Biochemist: The target is an HTH arsR-type domain-containing protein, with this sequence: MQDAADDASELLKALANRHRLLILCQLIDGERSVGQLAEFLGIRDSTVSQHLALLRRDRIIAGRRDGQTIWYRIESEPARNVIAALYGSFCAV

The starting nanobody, numbered sequentially along its chain, is: QLQLVESGGGLVQAGGSMRLSCAASRNIANYLVGWHRQAPGKQRELVAKIIYGVTFYADSVKGRFTISRDNTKNTVYLQMNSLKVEDTAVYYCAAGSAGSDEIYWGQGTQVTVSS

Predicted structure:
Amino acid sequence: MQDAADDASELLKALANRHRLLILCQLIDGERSVGQLAEFLGIRDSTVSQHLALLRRDRIIAGRRDGQTIWYRIESEPARNVIAALYGSFCAV
Amino acid sequence: QLQLVESGGGLVQAGGSMRLSCAASRNIANYLVGWHRQAPGKQRELVAKIIYGVTFYADSVKGRFTISRDNTKNTVYLQMNSLKVEDTAVYYCAAGSAGSDEIYWGQGTQVTVSS
């Protein structure tokens, strides 16, 4: 169906960025804060926040507030499956 | 620390079936879990791996082996059908998470396929 191809294309566009892919890989096994993601990736909190905002707007991730910290997790099942396939393909286990 | 314990190995005739289990000491729902095997004198090789609903198989076992998981039991399975003598090996369970470079290994379970 043409609509399914449009949905898949929009998902792939959201994933087509080195930082966003690395963020989602880090989220595959649990929740992370902006600070944790920035530390893991070696980039500024503000850069991570910009990518998280895009991913949240596209409903790929969701945030859970716990005090002064927002904990992010992957929410989109299609996104989780794509990232799992990439992670399983390239990681040594 | 994550501990992995394999079970279910033993002796089986060629053409037979066997199911291996890998029990984890804690929740591994988000881990990439794999089965590897090592035949005498050979290098350890990947057999199958699973993360969420995504599975991967070595060409040599595709169509004969099925990897699956039961997250309520923290256990990953390897169903081995149409077994061949060349499947004889020690089978190891391995697990890793994105938050660590560590790969955790079990002690292995022997599978012997007799002709």
């Amino acid at each position: 169906m043409q609509d399914a191809a449009d949905d898949a294309s929009e998902l792939l566009k959201a994933l087509a960025n080195r930082h966003r892919l690395l963020i989602l890989c880090q989220l595959i096994d649990g929740e992370r804060s902006v600070g944790q993601l920035a530390e893991f990736l070696g980039i500024r909190d503000s850069t991570v926040s910009q990518h998280l905002a895009l991913l949240r707007r596209d409903r790929i991730i969701a945030g859970r507030r716990d005090g002064q910290t927002i904990w992010y997790r992957i929410e989109s099942e299609p996104a989780r499956n794509v990232i799992a396939a990439l992670y399983g393909s390239f990681c040594a286990v | 620390q994550l501990q992995l314990v394999e079970s279910g190995g033993g002796l089986v005739q060629a053409g037979g079936s066997m199911r291996l289990s890998c029990a984890a000491s804690r929740n591994i729902a988000n881990y990439l879990v794999g089965w590897h095997r090592q035949a005498p004198g050979k290098q350890r090789e990947l057999v199958a791996k699973i993360i969420y609903g995504v599975t991967f198989y070595a060409d040599s076992v595709k169509g004969r082996f099925t990897i699956s998981r039961d997250n309520t039991k923290n256990t990953v399975y390897l169903q081995m059908n149409s077994l061949k003598v060349e499947d004889t090996a020690v089978y190891y369970c391995a697990a890793g998470s994105a938050g660590s470079d560590e790969i955790y290994w079990g002690q292995g379970t022997q599978v012997t396929v007799s002709s």

Structural biologist: Every complex we discuss is a computed model, so each binding outcome is a prediction rather than a measurement.

Biochemist: What does A98L do in the binder's CDR3?

Structural biologist: A98 rests against target Y87 and hydrogen-bonds to it through the backbone. With leucine, the design ranks lower than the start. It has no reliable pose, so crowding by the larger side chain is only a guess.

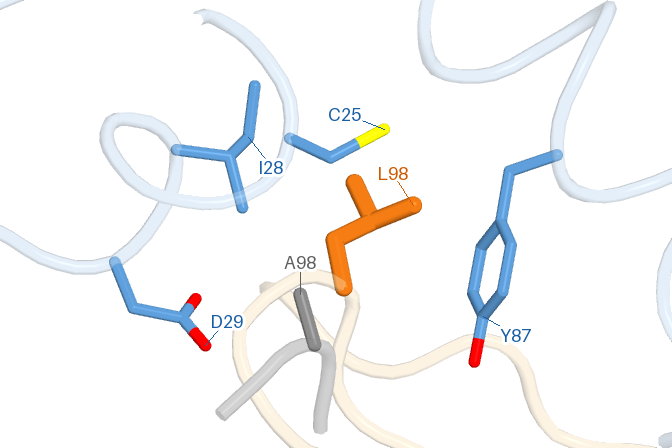
A98L with target C25, I28, D29 and Y87, showing the old side chain in gray, the new in orange and target residues in blue. The close-ups each come from a single predicted structure, whose polar contacts are dashed; the text goes by what most predictions agree on, which may be fewer bonds.

Biochemist: And Y52E, in CDR2?

Structural biologist: Y52 touches target I28 and R80 and hydrogen-bonds to the I28 backbone. The mutation is predicted to be neutral and is not kept. Glutamate contacts target A84 and forms a salt bridge with R80, which may compensate for losing the ring.

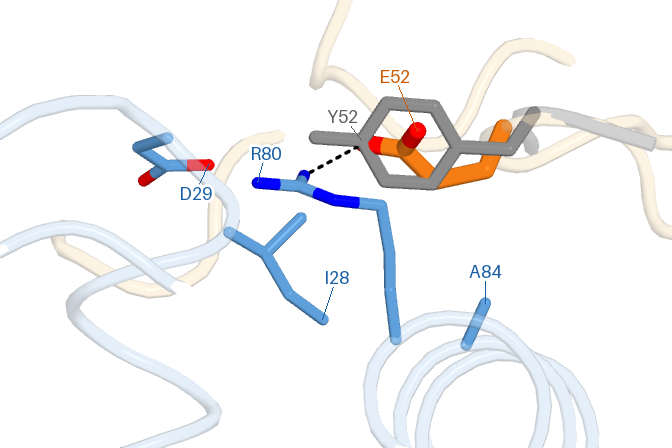
Y52E with target I28, D29, R80 and A84.

Biochemist: How does G34M fare in CDR1?

Structural biologist: G34 only grazes target V93. Methionine is predicted to be deleterious. No dependable pose shows why, though there may be little room for a long side chain.

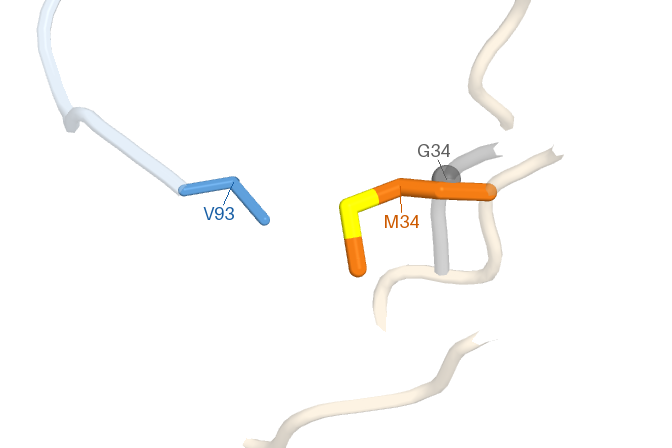
G34M with target V93.

Biochemist: What about I51F, in CDR2?

Structural biologist: I51 lies against target A84 and Y87. This design ranks lower, and its placement is uncertain. Both residues are hydrophobic, so the ring's size or shape is the likelier problem.

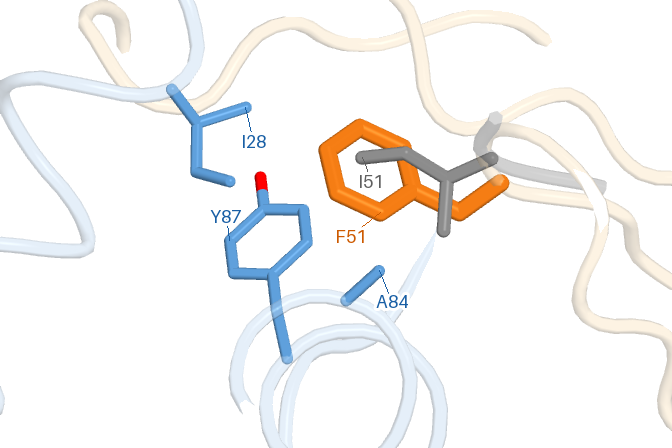
I51F with target I28, A84 and Y87.

Biochemist: And F56W, in the same loop?

Structural biologist: F56 covers target A85, G88 and S89. Tryptophan ranks lower, so the start remains the running best. Without a trustworthy pose, I can only suggest that the larger ring fits this surface poorly.

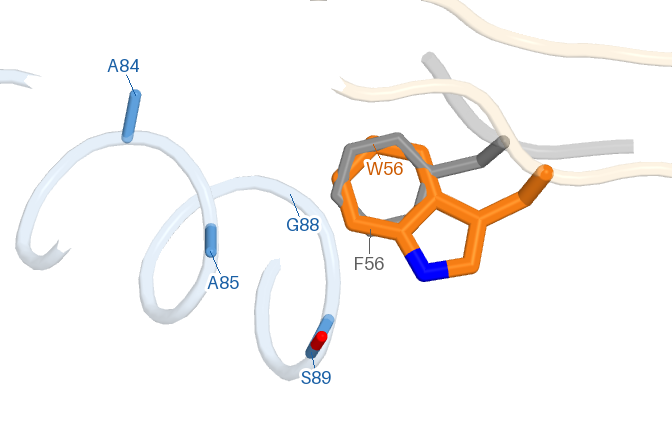
F56W with target A84, A85, G88 and S89.

Biochemist: What happens with G53K?

Structural biologist: This CDR2 glycine has no consistent target contact. Lysine is predicted to be beneficial, giving a new running best. It makes no consistent contact either, but binder N30 gains hydrogen bonds to target Q26 and Y87, and binder L32 reaches target C91. Some contacts go, including binder Y52's bond to the target I28 backbone. The effect seems indirect, and the contacts don't establish its cause.

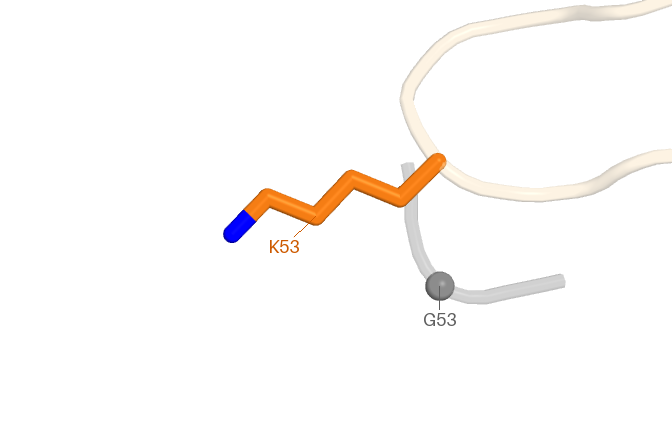
G53K, with no target residue close enough to be drawn.

Biochemist: With K53 in place, what does Y52F do?

Structural biologist: Y52 now touches target I28, D29, E77, R80 and A84, hydrogen-bonding to E77 and R80. Phenylalanine ranks far lower and yields no reliable pose. Only the hydroxyl is removed, and glutamate is tolerated in the starting design, so this position probably needs a polar partner for target R80.

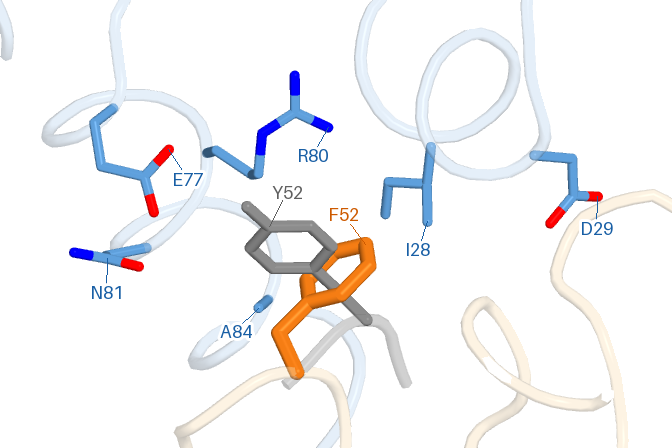
Y52F with target I28, D29, E77, R80, N81 and A84.

Biochemist: How about N30Q, G96I and S100G together?

Structural biologist: In CDR1, N30 hydrogen-bonds to target Q26 and Y87. In CDR3, the G96 backbone bonds to target Y87, and S100 brushes target F40. The combination ranks lower. Binder Q30 touches target I28 but loses the old bonds, I96 keeps its bond and adds contact with target C91 and V93, and G100 stays peripheral. The lost bonds may outweigh the added packing, but no single mutation can be blamed.

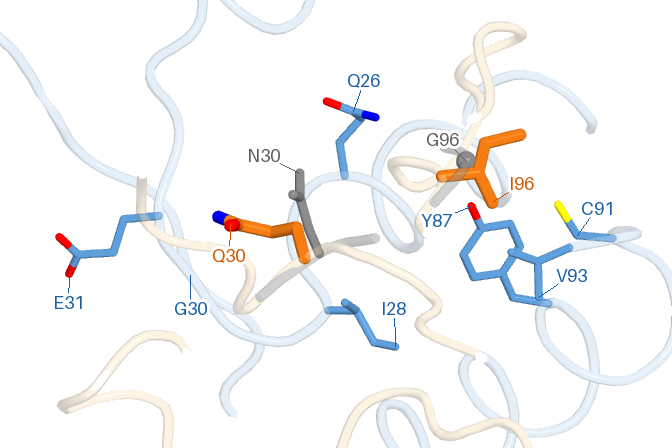
N30Q and G96I with target Q26, I28, G30, E31, Y87, C91 and V93.

Biochemist: And S100M alone?

Structural biologist: S100 has just that glancing contact with target F40. The ranking is essentially unchanged, and serine stays. Methionine hardly reaches F40 either, which suggests that this side chain contributes little.

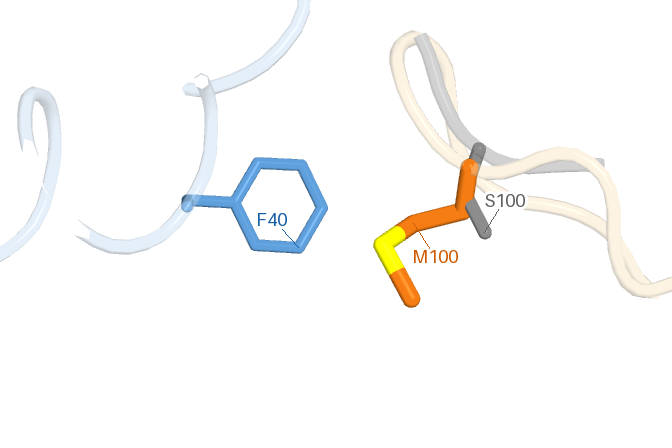
S100M with target F40.

Biochemist: What comes of combining N30Y, Y52F and G96R?

Structural biologist: All three original residues hydrogen-bond to the target: N30 to Q26 and Y87, Y52 to E77 and R80, and G96 to Y87. The set is predicted to be deleterious. Binder Y30 and F52 both lie against target I28 but make no hydrogen bonds, while R96 bonds to the target A92 backbone. Lost polar contacts are a plausible cause. The drop is smaller than for Y52F alone, so its cost seems to depend on context.

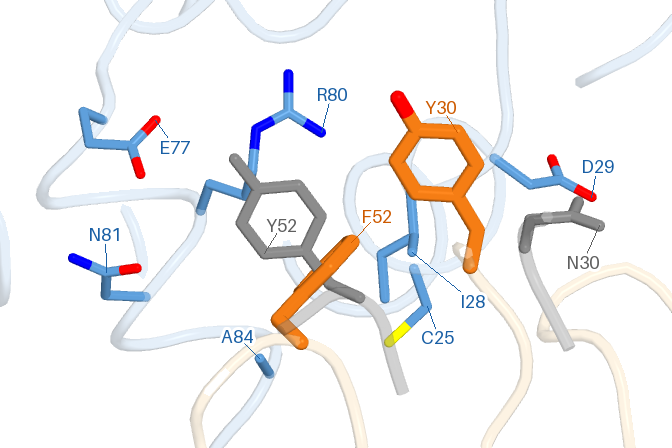
Y52F and N30Y with target C25, I28, D29, E77, R80, N81 and A84.

Biochemist: What about Y31R, L32I and I51N?

Structural biologist: In CDR1, Y31 skims target Y87, while L32 contacts target Y87, G88, C91 and V93. Binder I51 sits against target I28, A84 and Y87. This design ranks far lower, with no credible pose. Making position 51 polar and changing the branching at 32 could disrupt hydrophobic packing, though the three effects can't be separated.

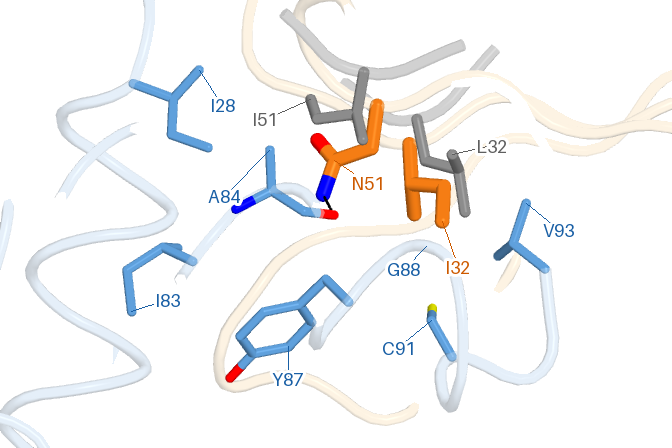
L32I and I51N with target I28, I83, A84, Y87, G88, C91 and V93.

Biochemist: How does A98L fare on the running best?

Structural biologist: Here A98 touches target C25 and Y87, with a backbone bond to Y87. Leucine ranks higher and is kept. It reaches target L22, C25, Y87, F90 and C91, plausibly filling a hydrophobic patch too broad for alanine. Only G53K distinguishes this from the earlier A98L design, so the benefit depends on that background, perhaps through slightly different seating of the binder.

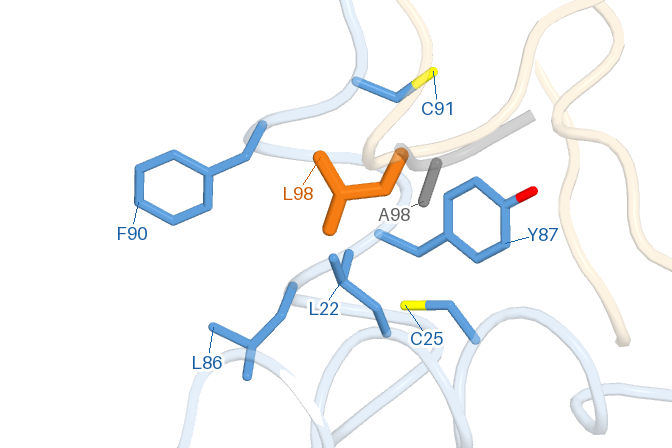
A98L with target L22, C25, L86, Y87, F90 and C91.

Biochemist: What do N30T, S97T and E102K do together?

Structural biologist: N30 hydrogen-bonds to target Q26 and Y87. In CDR3, S97 touches target F40 and bonds to Y87, while E102 has no regular partner on the target. The trio is predicted to be beneficial, and all three carry forward. T30 rests on target Q26 and keeps the backbone bond to Y87, T97 makes only faint contact, and K102 nothing consistent. Binder L98 also gains target L86. These contacts don't reveal which mutation helps.

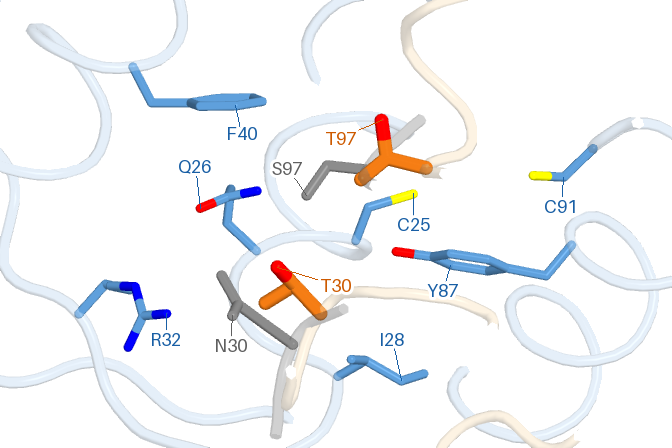
N30T and S97T with target C25, Q26, I28, R32, F40, Y87 and C91.

Biochemist: And L32A?

Structural biologist: Binder L32 lies against target Y87, C91 and V93. Alanine ranks far lower. It still touches Y87 and C91 but no longer reaches V93, so leucine's bulk probably fills an important space beside the target's C-terminus.

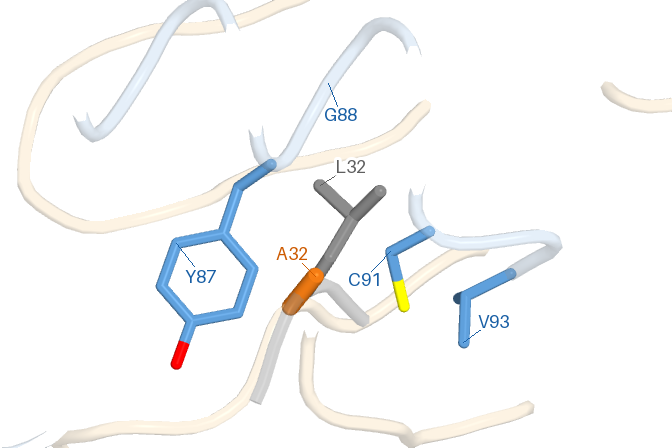
L32A with target Y87, G88, C91 and V93.

Biochemist: What about L98A, G99S and I103V, all in CDR3?

Structural biologist: L98 contacts target C25, L86 and Y87, G99 grazes target R18 and L22, and I103 meets target A92 and V93. Together the mutations are predicted to be strongly deleterious. The binder shifts, A98 loses L86, and V103 has no lasting contact. S99 touches target Q26 and hydrogen-bonds to D29, apparently too little to offset the reduced hydrophobic packing.

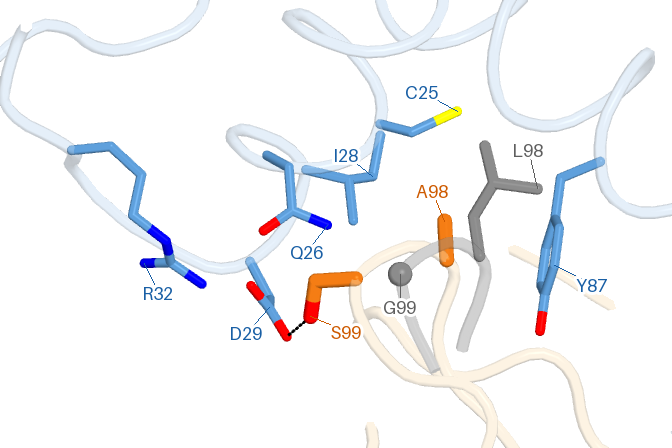
L98A and G99S, with the old binder laid onto the new pose, beside target C25, Q26, I28, D29, R32 and Y87.

Biochemist: How do I51F, Y52G and T97S fare?

Structural biologist: I51 contacts target I28, A84 and Y87. Y52 touches target I28 and D29 and bonds to R80, while T97 brushes target Y87 and C91. The design ranks far lower and cannot be placed reliably. A bulkier residue at 51 and no side chain at 52 would fit the earlier losses, but neither is isolated here.

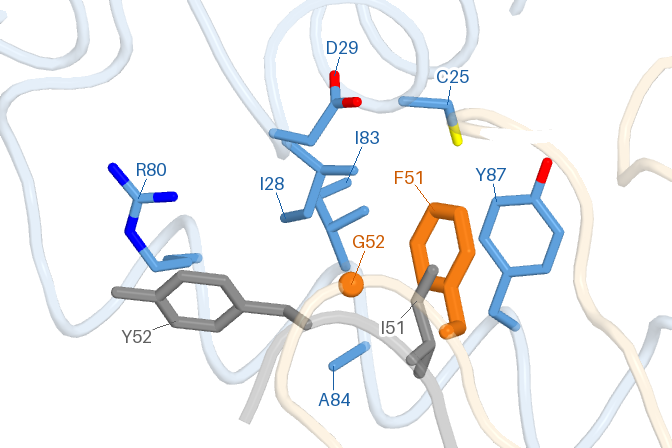
I51F and Y52G with target C25, I28, D29, R80, I83, A84 and Y87.

Biochemist: Which design is best overall?

Structural biologist: The one carrying N30T, G53K, S97T, A98L and E102K. It ranks far higher than the start, and its interface is confidently predicted. Its sequence is: QLQLVESGGGLVQAGGSMRLSCAASRNIATYLVGWHRQAPGKQRELVAKIIYKVTFYADSVKGRFTISRDNTKNTVYLQMNSLKVEDTAVYYCAAGTLGSDKIYWGQGTQVTVSS

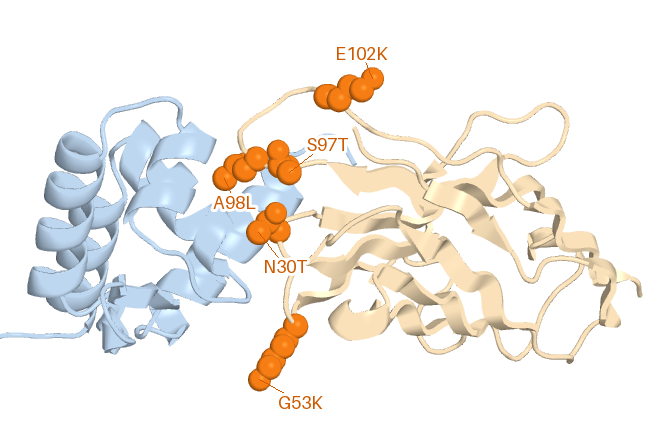
The final complex, with the target pale blue, the binder pale orange and side chains that differ from the start as orange spheres.

Biochemist: So what does this target want from a binder?

Structural biologist: The predictions favor well-fitted aliphatic side chains around target Y87: leucine at binder position 32, isoleucine at 51 and, once K53 is present, leucine at 98. Binder F56 and I103 extend that surface over target G88, A92 and V93, while binder K49 hydrogen-bonds to the nearby target backbone.

At binder position 52, they favor a polar partner for target R80, either tyrosine or, in the starting background, glutamate. At 30, the higher-ranking designs have a small polar residue whose backbone bonds to target Y87, although T30, T97 and K102 are supported only as a group.

The predictions argue against shrinking binder L32, removing the Y52 hydroxyl, or adding bulk at 34, 51 or 56.